Student: The target is a CENP-V/GFA domain-containing protein from Pseudomonadota.

Target sequence: MKDNRPETGAGGCLCGAVRFQAMGRPVVTGHCHCADCRRHNGAPVVTLEIFEADKVRFTEGVRRIYQSSPGVGRGFCGQCGTPPTIESEKGDPQTIEFHISNFDDPDAYVPSLHWYHSRRIAWFDVADDLPRYHGLDSDGEKPSHHGPATGGGVA

Starting minibinder sequence: GEEEEEEEEEEKKVEKTIIDLLKELGFSDDDVKEIIELTKKVANDPNYTEEMAFEILDKVDELAPGNVDEDSQMQVRIHIHILLKIHQRRKRRQ

Modelled complex:
């Protein structure tokens, strides 16, 4: 058998009450170093798998939504608190971001870049050569430059 | 053909989404036009690579008004990635 690509990826919350399936390939998979993601998840970085919303089904349970910004909500399990999603009501297509660690096989999804790398915790970094989009500095000032990709993390 | 027309319509819808999101965030009409022009320039580059999307993201950050929330900026970035993917798919079909 030659086709090892996941055609359907499945996952869920810690307790199993909320389950989902995502079909096909994601729009993008990336590491996000922003403060909101770090605080919400209690982690030094999160890895997000982003799908068009019509490629996703919630197959078990009912997640709750915390509206973190206008039109953007963070889905979580009401039983165990696991927050697997960031969901936008805006745009066509609408999108859902999943934390890759909530998939049953997170190794099937390979990140291709970093977002907000300048917002990382100073003692933490990921050992890779993927392109790093730095974003604004800590004062909210626009950077005068963004560094190029650090190496050969080519997709 | 019908597939080519569907993909063209899909790309126009994503472009409209990017325009609408930028305006909602307070970007001026002139700045929105500049971002869209750069996006088309990058998308049409015969040597296109995914890292070239960062050039567009840099422009968005450069032109952004103050107090833009991170979730909304991420939605702009996501839709730029979507638009570029659709456009590259269309280029390969033509």
């Amino acid at each position: 058998m030659k086709d090892n690509r996941p055609e359907t990826g499945a996952g869920g919350c810690l307790c199993g009450a909320v389950r989902f399936q995502a079909m096909g390939r994601p729009v993008v998979t990336g590491h996000c170093h922003c403060a909101d993601c770090r605080r919400h998840n209690g982690a030094p970085v999160v890895t997000l798998e982003i799908f068009e919303a019509d490629k996703v089904r919630f197959t078990e349970g009912v997640r709750r939504i915390y509206q973190s910004s206008p039109g953007v909500g963070r889905g979580f399990c009401g039983q165990c608190g696991t927050p697997p999603t960031i969901e936008s009501e805006k745009g066509d297509p609408q999108t859902i971001e999943f934390h890759i660690s909530n998939f049953d096989d997170p190794d099937a999804y390979v990140p291709s870049l970093h977002w907000y790398h300048s917002r990382r915790i100073a003692w933490f970094d990921v050992a890779d050569d993927l392109p790093r989009y730095h974003g604004l500095d800590s004062d909210g000032e626009k950077p005068s430059h963004h560094g190029p990709a650090t190496g050969g993390g080519v997709a | 053909g019908e597939e080519e027309e569907e993909e063209e319509e899909e790309e126009k819808k994503v472009e409209k989404t990017i325009i609408d999101l930028l305006k909602e965030l307070g970007f001026s009409d002139d700045d929105v036009k500049e971002i869209i022009e750069l996006t088309k320039k990058v998308a049409n580059d015969p040597n296109y690579t995914e890292e070239m999307a960062f050039e567009i993201l840099d422009k968005v950050d450069e032109l952004a008004p103050g107090n833009v929330d991170e979730d909304s900026q991420m939605q702009v970035r996501i839709h730029i990635h979507i638009l570029l993917k659709i456009h590259q798919r269309r280029k390969r079909r033509q």

Tutor: Every structure and binding outcome here is a computed prediction, not a measurement.

Student: Say we engineer V14N into the binder. Gain, loss, or no real change in predicted binding?

Tutor: No real change. In helix 1, valine and asparagine alike only graze the target's D92 and P93, so there is probably little to lose by making this side chain polar. The starting design remains the incumbent, our best so far.

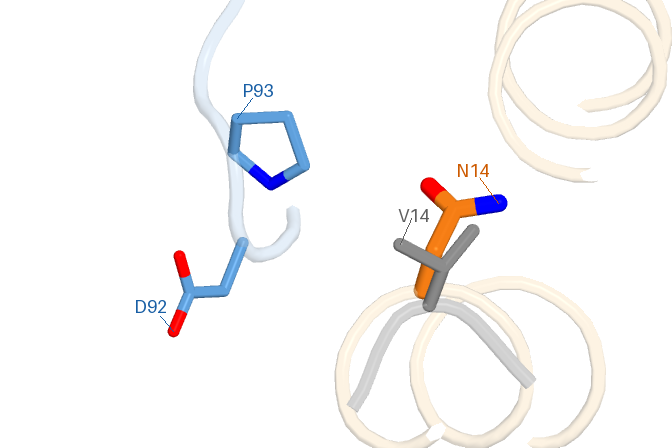
V14N near target D92 and P93, with the old side chain gray, the new one orange and target residues blue. Only one of the repeated predictions is pictured each time, with dashes for its possible hydrogen bonds; the text goes by what most predictions agree on, which may be fewer bonds.

Student: Is the E51R design predicted to bind more tightly than the incumbent?

Tutor: No, predicted binding is essentially unchanged. Both side chains rest against the target's P131 from helix 3. Neither forms a salt bridge with the target, which may be why reversing the charge matters so little.

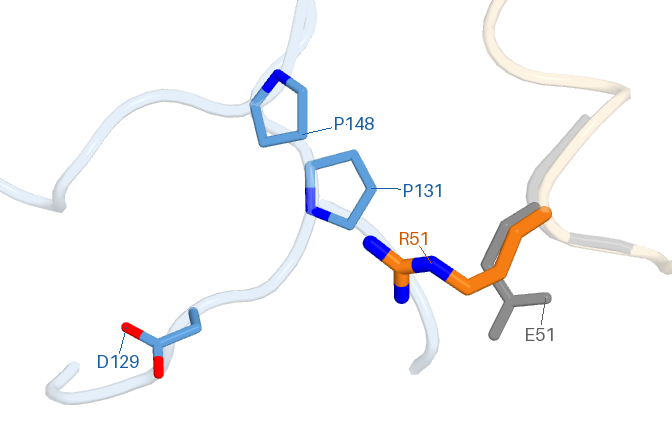
E51R near target D129, P131 and P148, with the old binder laid onto the new pose.

Student: Give a verdict on F54L: tighter, looser, or the same modelled binding?

Tutor: The same. The phenylalanine in helix 3 spans the target's L113, P131, R132 and Y133, whereas leucine reaches only P131. The contacts don't explain why giving up that coverage is tolerated.

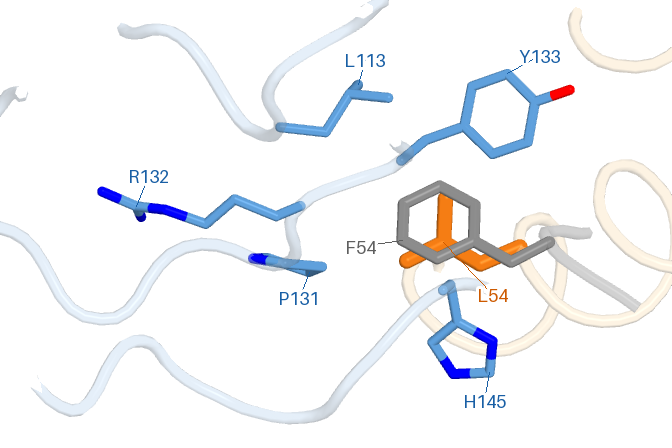
F54L beside target L113, P131, R132 and Y133.

Student: What is the expected affinity change for T17H?

Tutor: A decrease. Threonine in helix 1 lies against the target's G91 and hydrogen-bonds to the backbone of D92. Histidine keeps the G91 contact but loses the bond, and the binder's K13 loses its salt bridge to D92. A small hydroxyl-bearing side chain seems to fit this target loop better than a bulky ring.

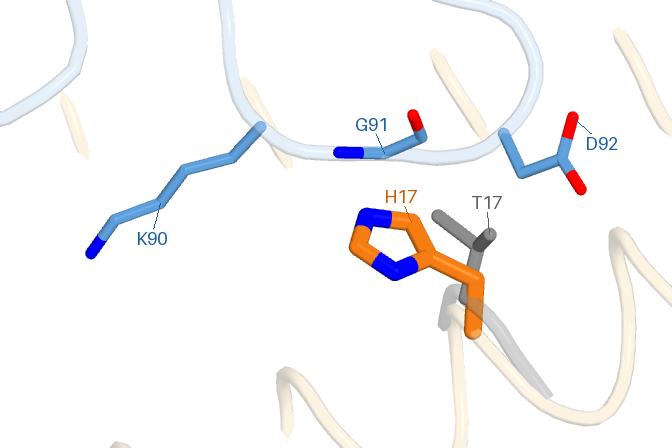
T17H beside target K90, G91 and D92.

Student: Does L57T weaken or strengthen the predicted association?

Tutor: It does neither. Threonine, like leucine, touches the target's Y133 from helix 3. A backbone hydrogen bond to that tyrosine disappears, as do the contacts of binder E51 with target P131 and binder F54 with target R132, apparently at little cost.

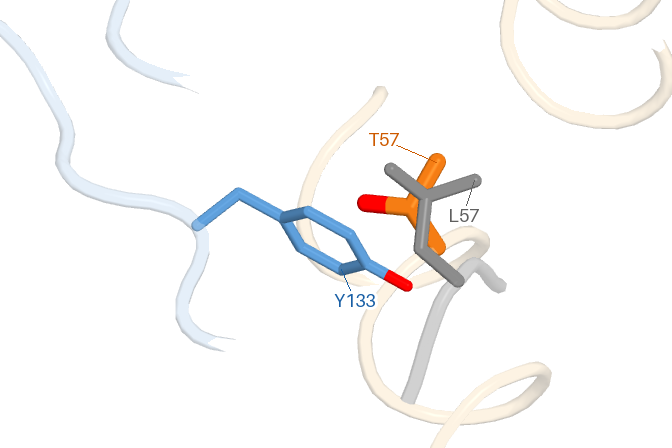
L57T beside target Y133.

Student: Might the D61T design be expected to bind more poorly?

Tutor: No; predicted binding is similar. Threonine preserves aspartate's hydrogen bond from helix 3 to the target's Y133 and adds close contact with Y133, G135 and L136. That extra surface brings no evident benefit, so the starting design is still the incumbent.

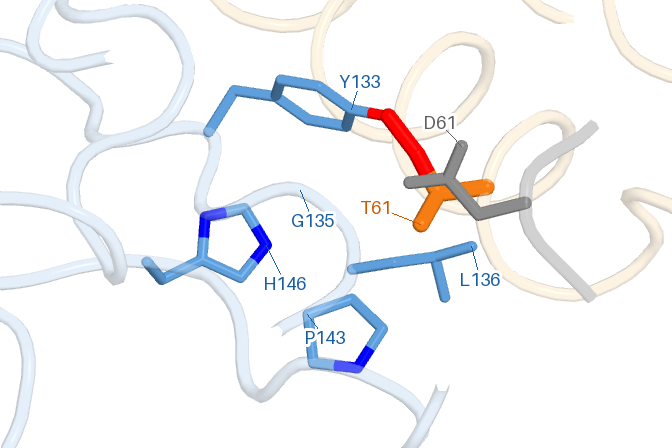
D61T beside target Y133, G135 and L136.

Student: Suppose we put in L57Y. Gain, loss, or no real change?

Tutor: A predicted gain, and this design becomes the incumbent. Leucine contacts only the target's Y133. Tyrosine still touches it, though without the backbone hydrogen bond, and also meets the target's W115 and hydrogen-bonds to it. Elsewhere, binder F54 picks up target H146, and binder R77 bonds to Y133. Since threonine here changes little, the likely advantage is a long aromatic side chain with a polar tip that can engage both target rings.

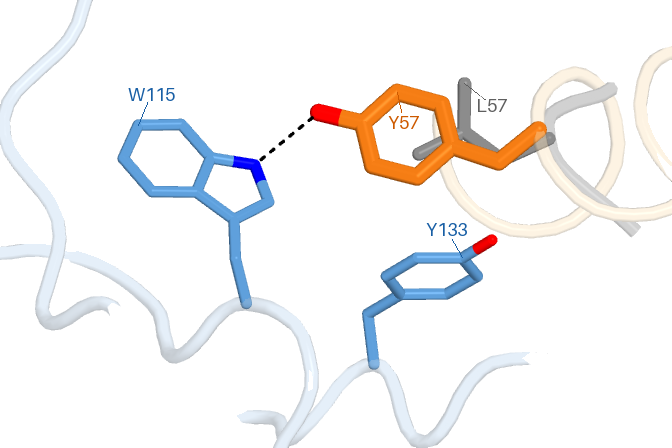
L57Y beside target W115 and Y133.

Student: With Y57 in place, is Q75P expected to bind more tightly than the incumbent?

Tutor: No; predicted binding is weaker. Glutamine in helix 4 hydrogen-bonds to S88 and T95 on the target's strands and touches K90. Proline retains only a contact with S88, and the bonds from binder Y57 and D61 to target W115 and Y133 also go. Proline lacks glutamine's polar group and tends to distort helices, and either could account for the loss.

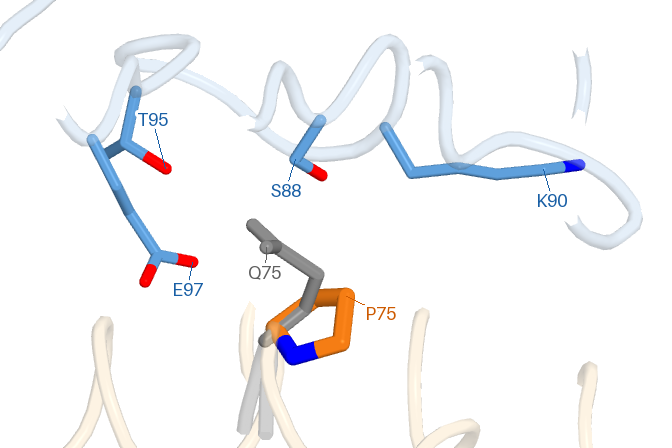
Q75P beside target S88, K90, T95 and E97.

Student: What is the verdict on S72I: tighter, looser, or the same?

Tutor: Tighter, as modelled, so I72 joins Y57 in the incumbent. Serine in helix 4 hydrogen-bonds to the target's K90, while isoleucine leans against it, plausibly using lysine's long hydrocarbon stem. Salt bridges appear from binder E24 to K90 and from binder D71 to target R74, and binder D69 bonds to target S69. The benefit may come from the nonpolar contact, these accompanying changes, or both.

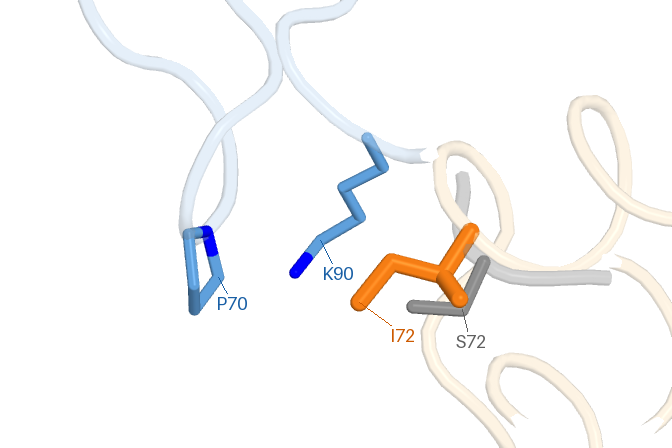
S72I beside target P70 and K90.

Student: What affinity change is expected for K85Q?

Tutor: None to speak of. Both residues hydrogen-bond from helix 4 to the backbone of the target's V27. Glutamine gives up lysine's snug fit against V27, and binder H81 parts from target V28. A hydrogen-bond donor seems sufficient here, charged or not.

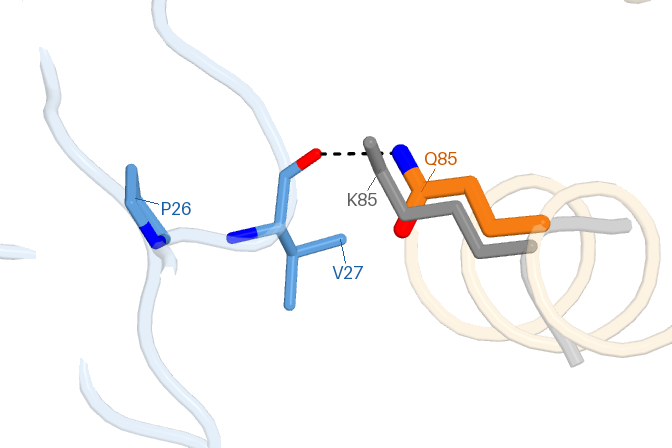
K85Q beside target P26 and V27.

Student: Does E51N weaken or strengthen the association?

Tutor: Neither, by prediction. Asparagine sits against the target's P131 just as glutamate does. With negative, positive and neutral residues all faring alike, this position looks permissive.

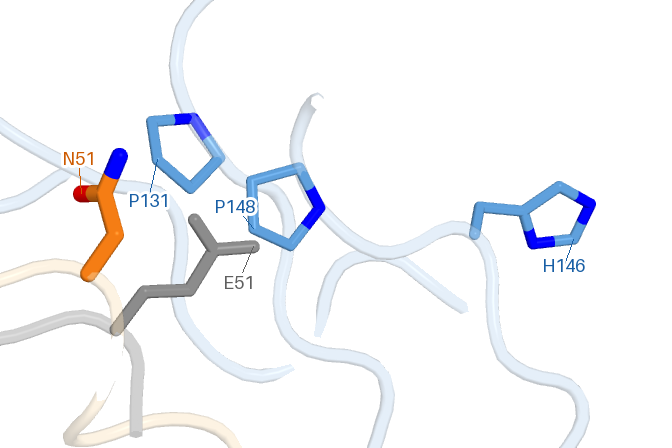
E51N near target P131, H146 and P148.

Student: Might R77Y be expected to bind the target more poorly?

Tutor: No; it is predicted to bind better, and the substitution is carried forward. Arginine in helix 4 touches and hydrogen-bonds to the target's Y116. Tyrosine makes both kinds of contact with the target's Y133 instead, while binder Q73 takes up a bond to Y116. Arginine also bonds to Y133 in several designs that show no gain, so that bond alone is an unlikely explanation. Contact between the two rings, with Y116 still partnered, is more plausible.

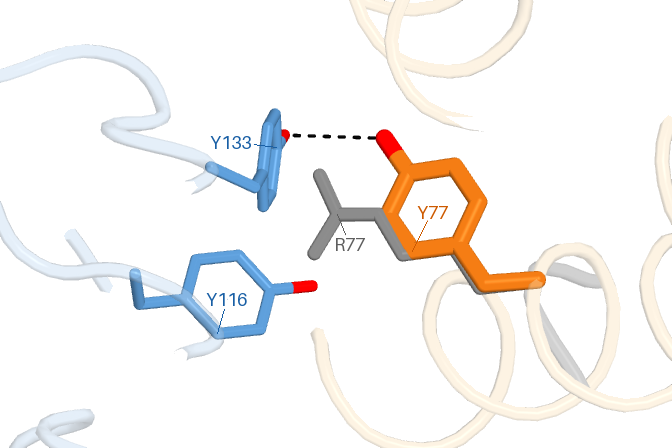
R77Y beside target Y116 and Y133.

Student: Say we introduce D69Y. Gain, loss, or no real change?

Tutor: A large predicted loss. Aspartate, in the loop before helix 4, hydrogen-bonds to the target's S69. Tyrosine trades that bond for contact with target S69, P70 and H145. Meanwhile binder Y57 loses both its bond and its contact with target W115, and binder E50 loses its bond to target S112. The bulky ring may shift how the binder sits, disturbing other parts of the interface.

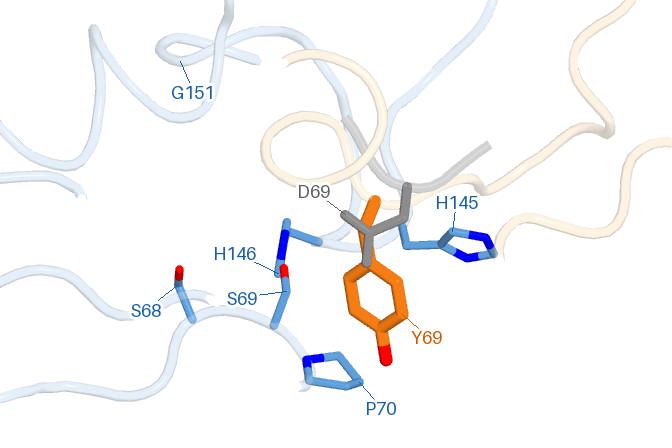
D69Y near target S68, S69, P70 and H145.

Student: Does the E70V design bind more tightly than the incumbent in the prediction?

Tutor: No, computed binding is essentially unchanged. Glutamate at the start of helix 4 lies near the target's D36, another negative charge. Valine removes that pairing and touches the target's Y116. Both changes sound helpful, and the contacts don't reveal why no gain follows.

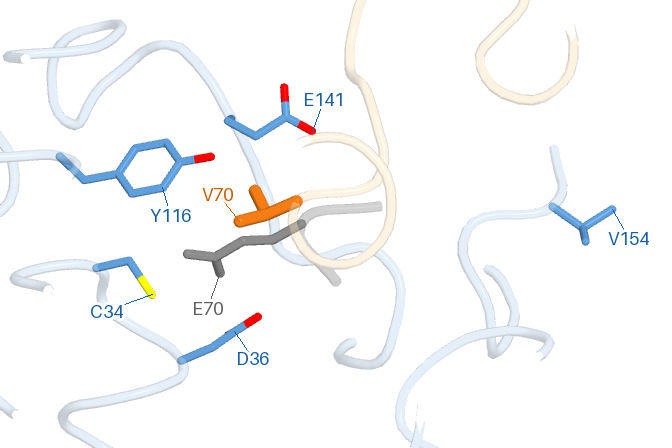
E70V near target C34, D36 and Y116.

Student: And the verdict on L21F: tighter, looser, or the same?

Tutor: The same predicted binding, so the incumbent stands. Leucine in helix 1 touches the target's K90. Phenylalanine covers both K90 and G91, but binder I72 loses its own contact with K90, so the changes may cancel.

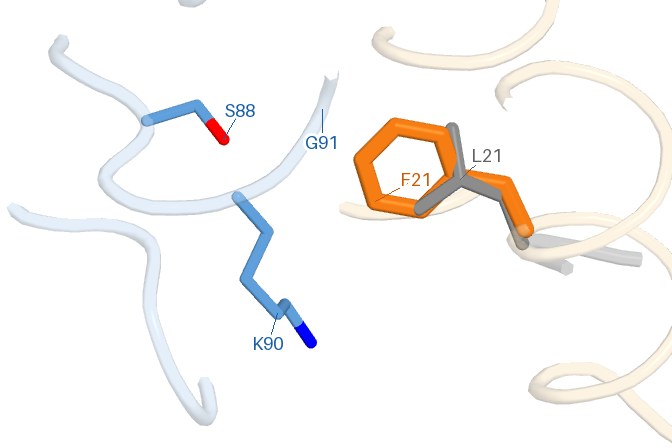
L21F beside target S88, K90 and G91.

Student: Which design is best overall?

Tutor: The one carrying L57Y, S72I and R77Y. It is predicted to bind far better than the starting design, and its interface is modelled with confidence.

Final sequence: GEEEEEEEEEEKKVEKTIIDLLKELGFSDDDVKEIIELTKKVANDPNYTEEMAFEIYDKVDELAPGNVDEDIQMQVYIHIHILLKIHQRRKRRQ

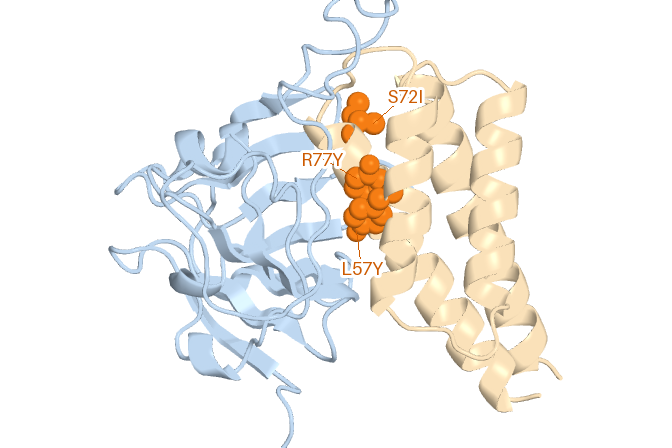
The whole final complex, with the target pale blue, the binder pale orange and the L57Y, S72I and R77Y side chains as orange spheres.

Student: So what does this target want from a binder?

Tutor: The predictions favor tyrosines at binder positions 57 and 77, where they offer both ring contact and hydrogen bonds to the target's aromatic patch of W115 and Y133. They also favor nonpolar isoleucine at 72 against the target's K90, with binder E24 pairing with that lysine's charge.

Alongside these, they favor keeping the binder's well-placed polar residues: small T17 for the backbone of target D92, short D69 for target S69, and Q75 for target S88 and T95. Binder M74, I78 and I82 supply nonpolar contact from helix 4, though no substitution tests them.

Binder positions 14, 21, 51, 54, 61, 70 and 85 tolerate the substitutions tried without improving, so extra contact alone is no promise of a gain. The things to avoid, on these predictions, are proline at 75 within the helix and bulky rings at 17 or 69, where they replace a hydrogen bond to the target.